# Side-chain replacements in a nanobody against a DUF503 protein

The target is a DUF503 domain-containing protein from an unclassified Candidatus Aminicenantes bacterium. The site on it combines a helical surface with neighboring strands and presents charged, polar and hydrophobic side chains. The binder is a 114-residue nanobody. All structures and binding outcomes here come from computational prediction, not from measurement.

Target sequence: MVIGLLLLDLHLPYARSLKDKRRELNRIRDRVRKKFNAAYAELDFQETWQRSRIGIVTLNNQRSMVEAQLQAVLRDVEQSFNGETVVADLLYY

Starting nanobody: QVQLVETGGGLVQPGGSLRLSCTASGFTIKDSVGTWYRQAPGKQRELVAVIFSSGDSTNYTDSVRGRFTISRDNTKNMVYLQMNSLKPEDTAVYYCNVGSSSSWGQGTQVTVSS

Here is the predicted structure of the unmutated complex.
């Protein structure tokens, strides 16, 4: 069993309120949950309009499948999110 | 058992360059992510750069983007960090990792001082 953790720092330069930020993060959450076998949570900067830290977790019986899934999630976020995406951490258990 | 050995650190002047190397054993790097972290005295370890197993997809923390380049050599089972335009704030112990939460090397000291 392998568990993968991907931490992302998101910069939302176009957010004008916490409501705008929540709308953008909900779109990311819904995409991740629908397209991937993965869990999503906002982990920090809940009160900041233009920044968020999110966590993505998945598991599989092979490390290579966990890696491929997390890379696919990152690519999907980078392609669909209008902002900067920085990998804050990437660990396998 | 995964083992990681970092080399290539040293003392350099601001604006200088260093190339760090990471040798992995007990693990085949071609099918795994490669990462570099750093930890300055009194600070938390931070991820600096990542290179994914499928091709040349990379990501960098903001403070090093444009100055550092992560790369790999799968034939030698090695990951590299080319550090250019070094600044005093880059002073830290640098650790490579292959995504293991429990296996860390000794690290290599990088000191940038005039």
């Amino acid at each position: 069993m392998v568990i993968g953790l991907l931490l992302l720092d998101l910069h939302l330069p176009y957010a004008r309120s916490l409501k705008d930020k929540r709308r953008e993060l909900n779109r990311i959450r819904d995409r991740v949950r629908k397209k991937f076998n993965a869990a999503y949570a906002e982990l920090d900067f809940q009160e900041t309009w233009q920044r968020s830290r999110i966590g993505i977790v998945t598991l599989n019986n092979q490390r290579s499948m966990v890696e491929a899934q997390l890379q696919a999630v990152l690519r999907d976020v980078e392609q669909s999110f209008n902002g900067e995406t920085v990998v804050a951490d990437l660990l396998y258990y | 058992q995964v083992q990681l050995v970092e080399t290539g650190g040293g003392l350099v002047q601001p604006g200088g360059s260093l190339r760090l190397s990471c040798t992995a054993s007990g693990f085949t790097i071609k099918d795994s992510v490669g990462t570099w972290y750093r930890q300055a005295p009194g600070k938390q370890r931070e991820l600096v750069a990542v290179i994914f197993s499928s091709g040349d997809s990379t990501n960098y923390t903001d403070s090093v983007r444009g100055r550092f380049t992560i790369s790999r050599d799968n034939t030698k089972n090695m990951v590299y960090l080319q550090m250019n335009s070094l600044k005093p704030e880059d002073t830290a112990v640098y650790y490579c990792n292959v995504g293991s939460s429990s296996s860390w090397g000794q690290g290599t000291q990088v000191t940038v001082s005039s």

Numbering runs sequentially along each chain and follows no antibody scheme. In the starting model, the binder's CDR1 and CDR2 loops meet the target's helical residues R63, E67, Q71 and L74. CDR2, CDR3 and part of the framework lie along the target's strand residues from E84 to Y93. Every replacement is in the binder, and each mutant is made from and compared with the incumbent, the best design so far.

## S32K

S32K is predicted to bind much more weakly than the starting design. In CDR1, S32 hydrogen-bonds to target R63. Lysine removes the hydroxyl and brings a positive charge toward the arginine, a plausible penalty in this background, although the mutant has no reliable pose to confirm it.

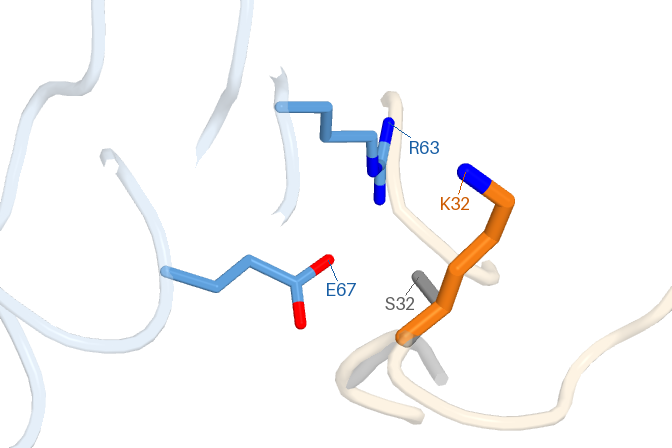
S32K is overlaid on the earlier pose near target R63 and E67, with the old side chain gray, the new one orange and target residues blue. Here and below, any dashes link polar atoms that lie close in one sampled model; the text goes by what most predictions agree on, which may be fewer bonds.

## F52Q

With F52Q, predicted affinity decreases sharply. The CDR2 phenylalanine rests against target Q71, L74 and L90, spanning helix and strand. The mutant cannot be placed with confidence, but polar glutamine is probably a poor substitute for a ring that covers leucines.

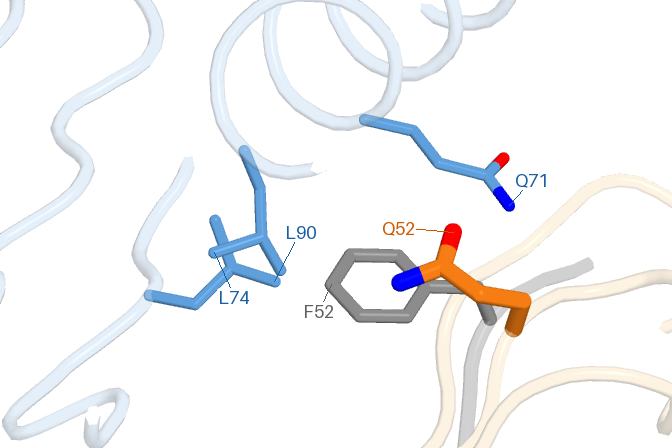
F52Q is superimposed on the earlier pose beside target Q71, L74 and L90.

## S32K/S54T/S57Y

The S32K/S54T/S57Y mutant is predicted to bind far worse. It repeats the lysine near target R63 and alters CDR2, where S54 hydrogen-bonds to target Q71 and S57 only grazes Q71 and R75. Both CDR2 side chains grow, but without a dependable pose the loss cannot be assigned to any one replacement.

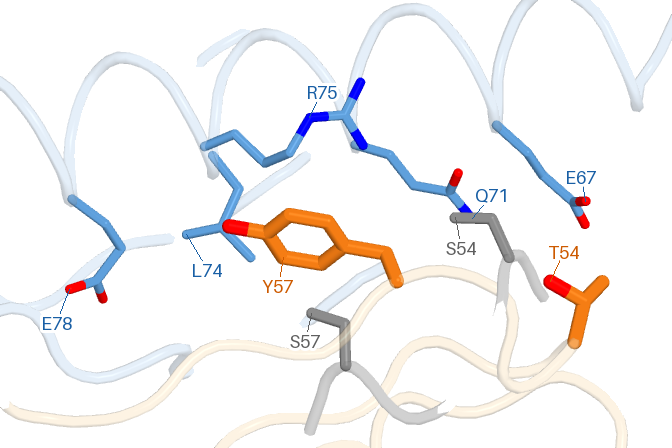
S57Y and S54T are shown with target E67, Q71, L74, R75 and E78.

## D31S/S101T

Predicted affinity falls steeply for D31S/S101T, and its placement is uncertain. D31 in CDR1 scarcely reaches target E67, whereas S101 in CDR3 hydrogen-bonds to the backbone of target Y92 and lies against Y93. Threonine keeps a hydroxyl but adds a methyl group that might crowd the strand; either replacement could be responsible.

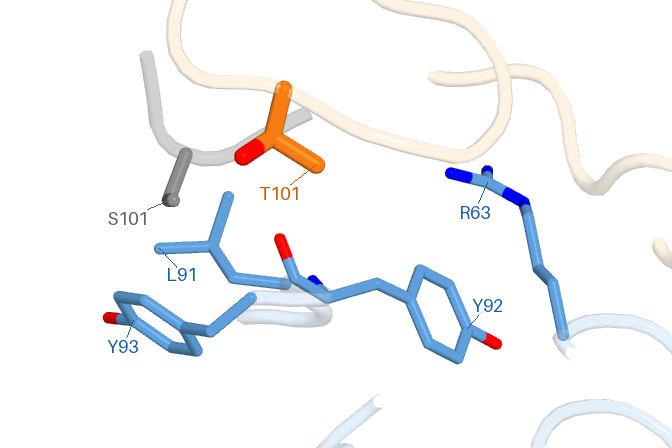
S101T is laid onto the earlier pose among target R63, L91, Y92 and Y93.

## S32K/G34M/S57Y

S32K/G34M/S57Y is predicted to bind much more tightly and becomes the incumbent, carrying all three replacements forward. Y57 reaches what serine could not: its ring packs against target Q71, L74 and R75, and it hydrogen-bonds to E78. Tyrosine suits such a patch, offering both a broad nonpolar face and a polar tip. The gain comes even though K32 sits near the like charge of target R63 and binder S54 loses its bond to Q71.

M34 in CDR1, like the glycine before it, makes no lasting target contact. Yet K32 and Y57 also appear in the weaker S32K/S54T/S57Y, so the background matters. Methionine may support the loop from within, though the comparison does not separate position 34 from position 54.

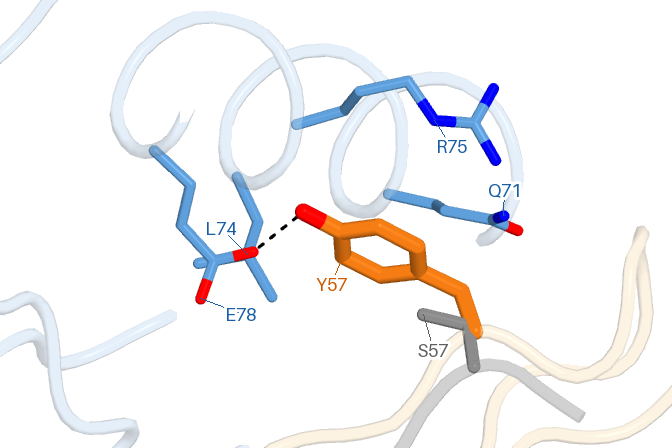
S57Y is shown against target Q71, L74, R75 and E78.

## V33A

V33A is predicted to bind far more weakly than the new incumbent. V33 in CDR1 makes a backbone hydrogen bond to target E67 and packs against E67 and L90. Alanine could keep the bond but offers less nonpolar surface. That may matter with the present neighbors, although no trustworthy pose emerges.

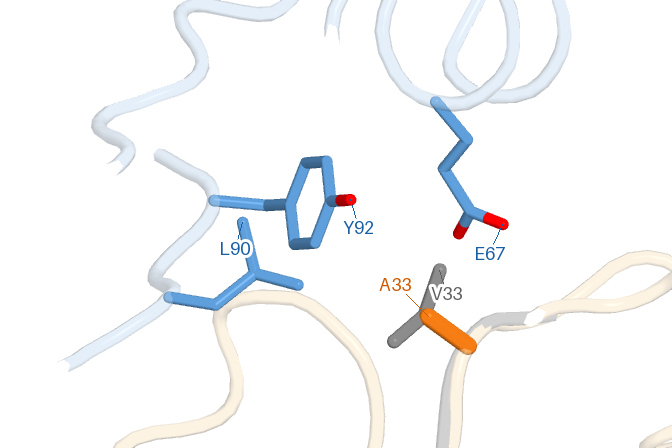
V33A is overlaid on the earlier pose near target E67, L90 and Y92.

## K32Q/V50A/Y57E

For K32Q/V50A/Y57E, predicted affinity decreases greatly, and the complex is poorly defined. Glutamine removes the positive charge near target R63, but alanine shortens the CDR2 side chain resting on target V87. Glutamate gives up the ring at 57 and puts a negative charge near target E78. The CDR2 changes plausibly outweigh any relief in CDR1.

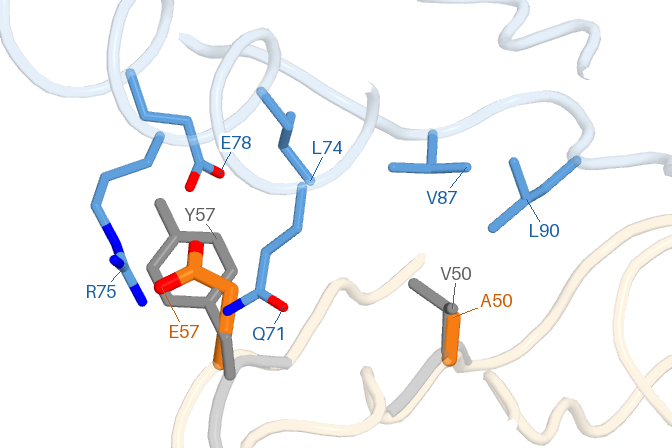
Y57E and V50A are superimposed on the earlier pose with target Q71, L74, R75, E78, V87 and L90.

## S53D/G99N

S53D/G99N is predicted to bind much worse, with no convincing pose. S53 in CDR2 sits at the edge of target E67, where aspartate risks charge repulsion. G99 in CDR3 pairs with target Y92 through a backbone-to-backbone hydrogen bond, which an added side chain could disturb. Their effects cannot be separated here.

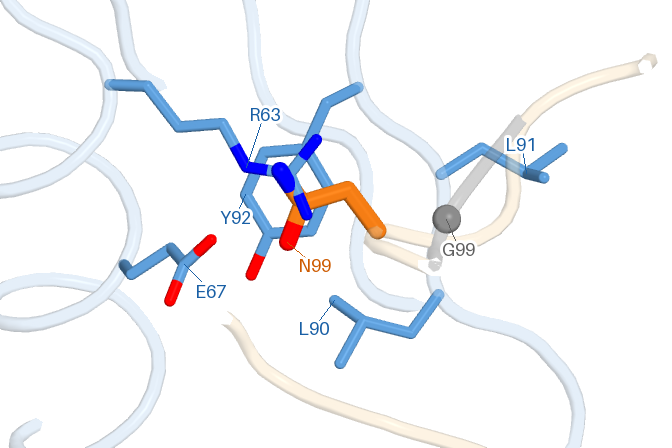
G99N is laid onto the earlier pose beside target R63, E67, L90, L91 and Y92.

## D31S

On its own, D31S causes a large decrease in predicted affinity and leaves the binder's position unresolved. D31 has only marginal contact with target E67, so the contacts do not explain the result. The aspartate may instead help shape CDR1.

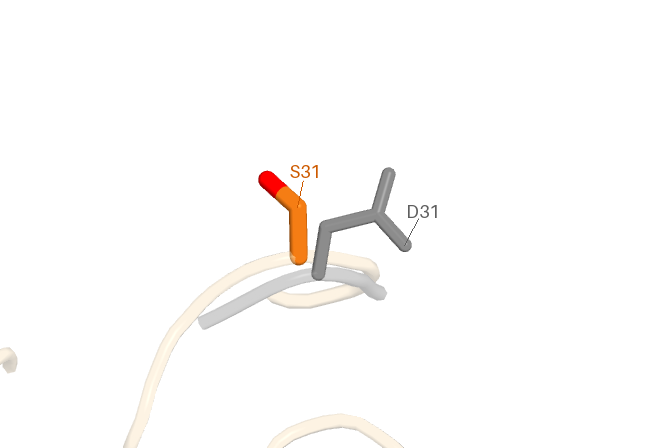
D31S is overlaid on the earlier pose, with no target residue close enough to draw.

## V33A/S54T

V33A/S54T is predicted to bind more tightly and becomes the incumbent. A33 gives up packing on target L90 but still lies against E67, and its backbone now hydrogen-bonds to both R63 and E67. T54 makes a backbone hydrogen bond to target Q71, which serine only brushed. Nearby, binder F52 gains packing on E67, S53 gains hydrogen bonds to it, and K32 no longer holds its charge close to R63.

Because V33A alone is strongly unfavorable, S54T makes the difference in this background. Together they appear to let both loops settle differently against the helix.

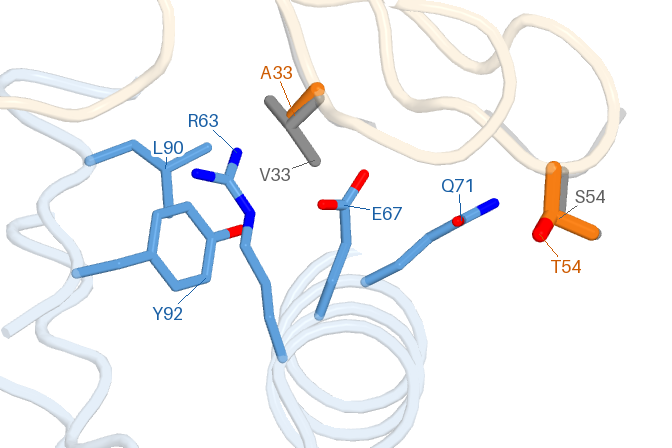
V33A and S54T are shown with target R63, E67, Q71, L90 and Y92.

## S53V

Predicted affinity increases again with S53V, which joins the incumbent. Valine trades serine's hydrogen bonds to target E67 for packing against that residue. Binder A33 and F52 stop packing on E67, and A33 loses its backbone bond to R63, so a tally of contacts would miss the gain. Valine may cover the nonpolar stem of the glutamate, or its branched shape may steady CDR2.

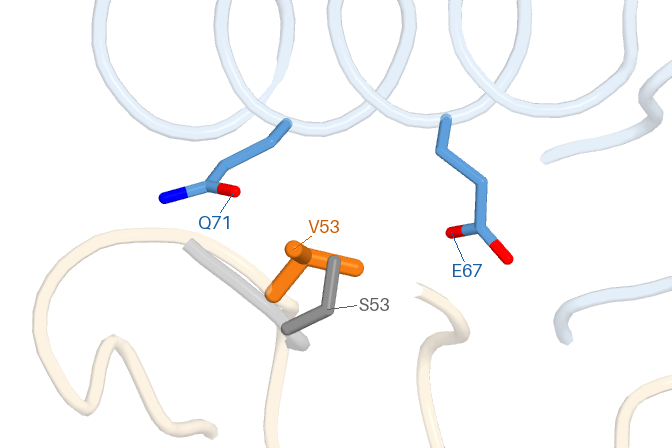
S53V is shown beside target E67 and Q71.

## F52H/Y57F/N59S

F52H/Y57F/N59S is predicted to bind much more weakly and yields no reliable pose. Histidine makes the ring over target L74 and L90 more polar, while phenylalanine removes the hydroxyl available to target E78. N59, also in CDR2, hydrogen-bonds to E78 and the backbone of target T85 and V87; serine may be too short to span them. Any of these could contribute.

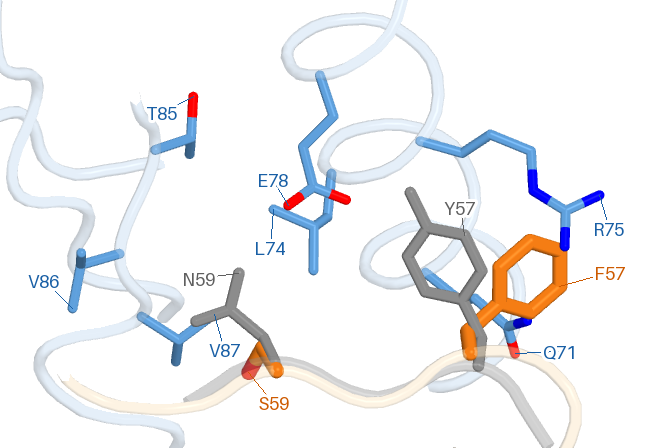
N59S and Y57F are superimposed on the earlier pose with target Q71, L74, R75, E78, T85, V86 and V87.

## G99V

With G99V, the nanobody is predicted to bind far worse. Valine packs against target L90, L91 and Y92, but the backbone pairing with Y92 disappears. Binder L47 also loses its packing on target A88, and S101 on L91. Glycine probably allows a close approach between backbones that extra hydrophobic contact cannot replace.

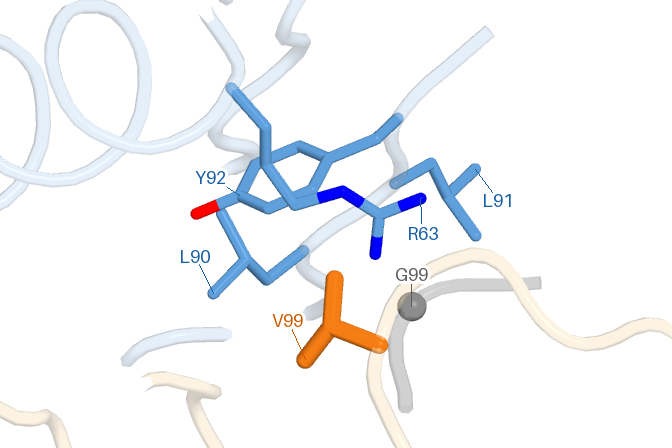
G99V is shown among target R63, L90, L91 and Y92.

## S100Y

S100Y brings a steep decrease in predicted affinity. S100 in CDR3 makes only glancing contact with target L91, but little contact need not mean spare room. A bulky ring might disrupt the backbone pairing at neighboring G99, though the mutant's pose is too uncertain to tell.

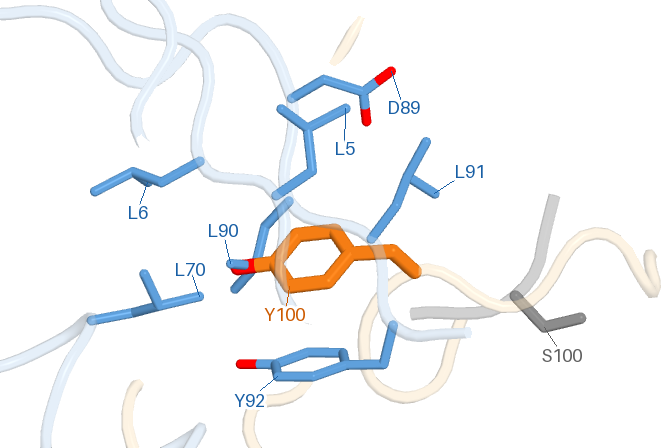
S100Y is laid onto the earlier pose near target L5, L6, L70, D89, L90, L91 and Y92.

## A33T/V53A/Y57S

The A33T/V53A/Y57S mutant is predicted to bind far more weakly and cannot be positioned confidently. Threonine adds bulk where the binder backbone bonds to target E67, and alanine trims the valine resting on E67. Serine removes the ring that now covers target L74, R75 and E78. Lost helix coverage is a likely cause, but no replacement is isolated.

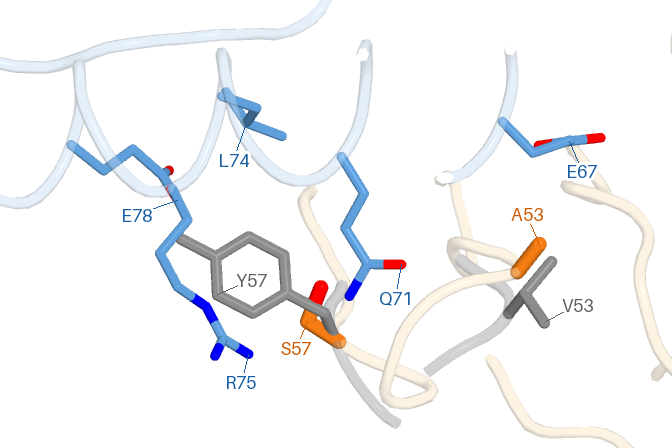
Y57S and V53A are overlaid on the earlier pose with target E67, Q71, L74, R75 and E78.

## K32H/N59Y/S100L

Predicted affinity drops sharply for K32H/N59Y/S100L, again without a dependable pose. Histidine replaces a flexible lysine that now packs against target R63, and leucine enlarges position 100 beside target L91. Tyrosine seems unlikely to reproduce the compact amide bonds of N59 to the target strand. The individual costs remain unknown.

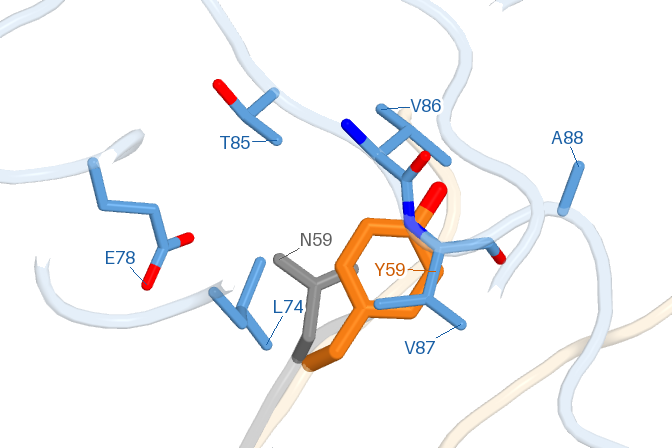
N59Y is superimposed on the earlier pose among target L74, E78, T85, V86, V87 and A88.

## A33V/S102E

A33V/S102E is predicted to bind much worse. Valine keeps the backbone bond to target E67 and regains packing on E67 and L90, while binder N59 loses its packing on target V86. Position 102 in CDR3 makes no persistent target contact as either residue. The contacts hardly explain so large a loss; valine may no longer suit the altered CDR2, or the added charge may act indirectly.

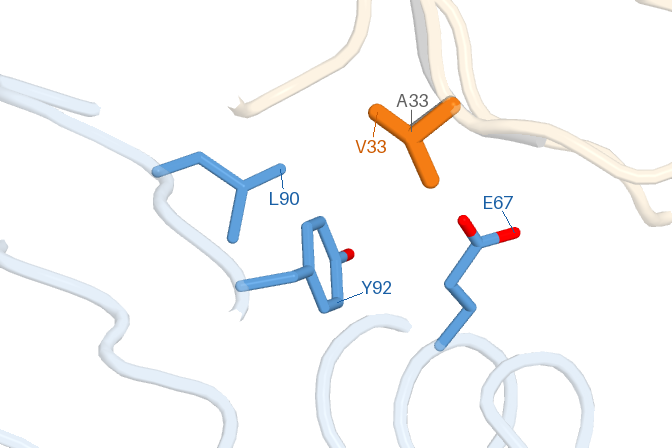
A33V is shown with target E67, L90 and Y92.

## A33K

A33K greatly decreases predicted affinity, and no credible pose is found. Lysine might seem a natural partner for target E67, but A33 binds that residue through its backbone. A long, charged side chain probably fits poorly toward target L90.

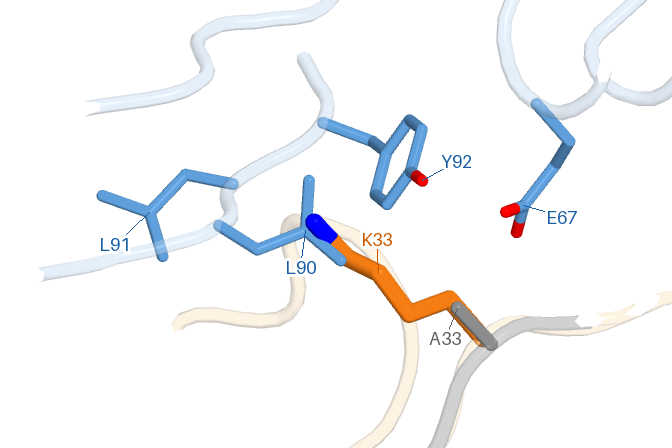
A33K is laid onto the earlier pose beside target E67, L90, L91 and Y92.

## D31H/V98W/G99D

D31H/V98W/G99D is predicted to bind much more weakly. H31 remains peripheral to target E67, and W98 in CDR3 keeps valine's backbone bond to target R63. D99, however, loses the backbone pairing with target Y92. Packing also vanishes between binder K32 and R63, L47 and A88, and S101 and L91. The resemblance to G99V points to position 99, without clearing the other replacements.

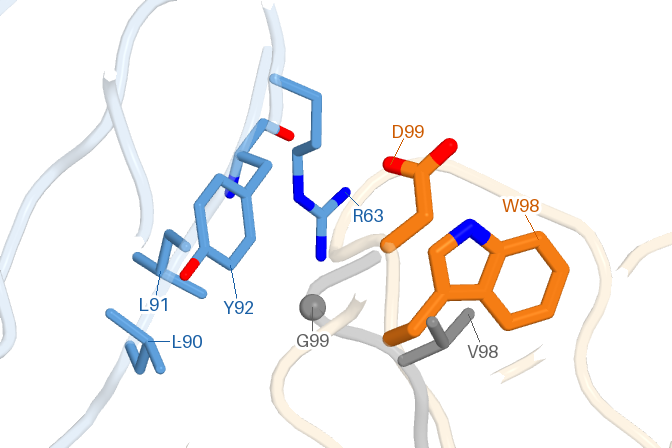
G99D and V98W are shown with target R63, L90, L91 and Y92.

## The final design

The best design overall carries S32K/V33A/G34M/S53V/S54T/S57Y. It has a confidently modelled interface and is predicted to bind far more tightly than the starting nanobody.

Final nanobody: QVQLVETGGGLVQPGGSLRLSCTASGFTIKDKAMTWYRQAPGKQRELVAVIFVTGDYTNYTDSVRGRFTISRDNTKNMVYLQMNSLKPEDTAVYYCNVGSSSSWGQGTQVTVSS

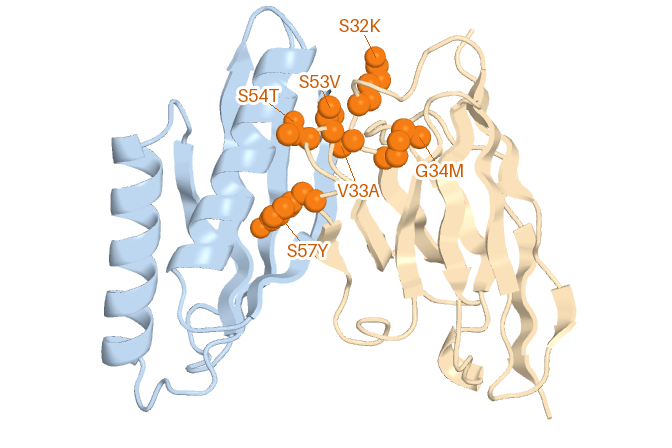
The final complex is shown with the target pale blue, the binder pale orange and side chains that differ from the start as orange spheres.

## What this target wants from a binder

Along the helix, the predictions favor nonpolar coverage with well-placed polar groups. Binder F52 bridges target L74 and L90, Y57 covers L74 and R75 while bonding to E78, and V53 rests on E67. Alanine at 33 is favored together with T54, their backbones bonding to target E67 and Q71. K32 and Y57 are favored in the company of M34, so these are best treated as a set.

Along the strands, the predictions favor close backbone contact: the compact amide of binder N59 at target T85 and V87, and glycine at 99 against Y92, with a small residue at 100. Binder Y37, L47 and V50 pack along target V87 to D89, and R65 forms a salt bridge with E84, although none of these is varied alone.

The predictions disfavor a polar residue at 52, any tested side chain at 99, bulk at 100 and lysine at 33. They also favor keeping D31 despite its slight contact, and judging each replacement alongside its neighbors.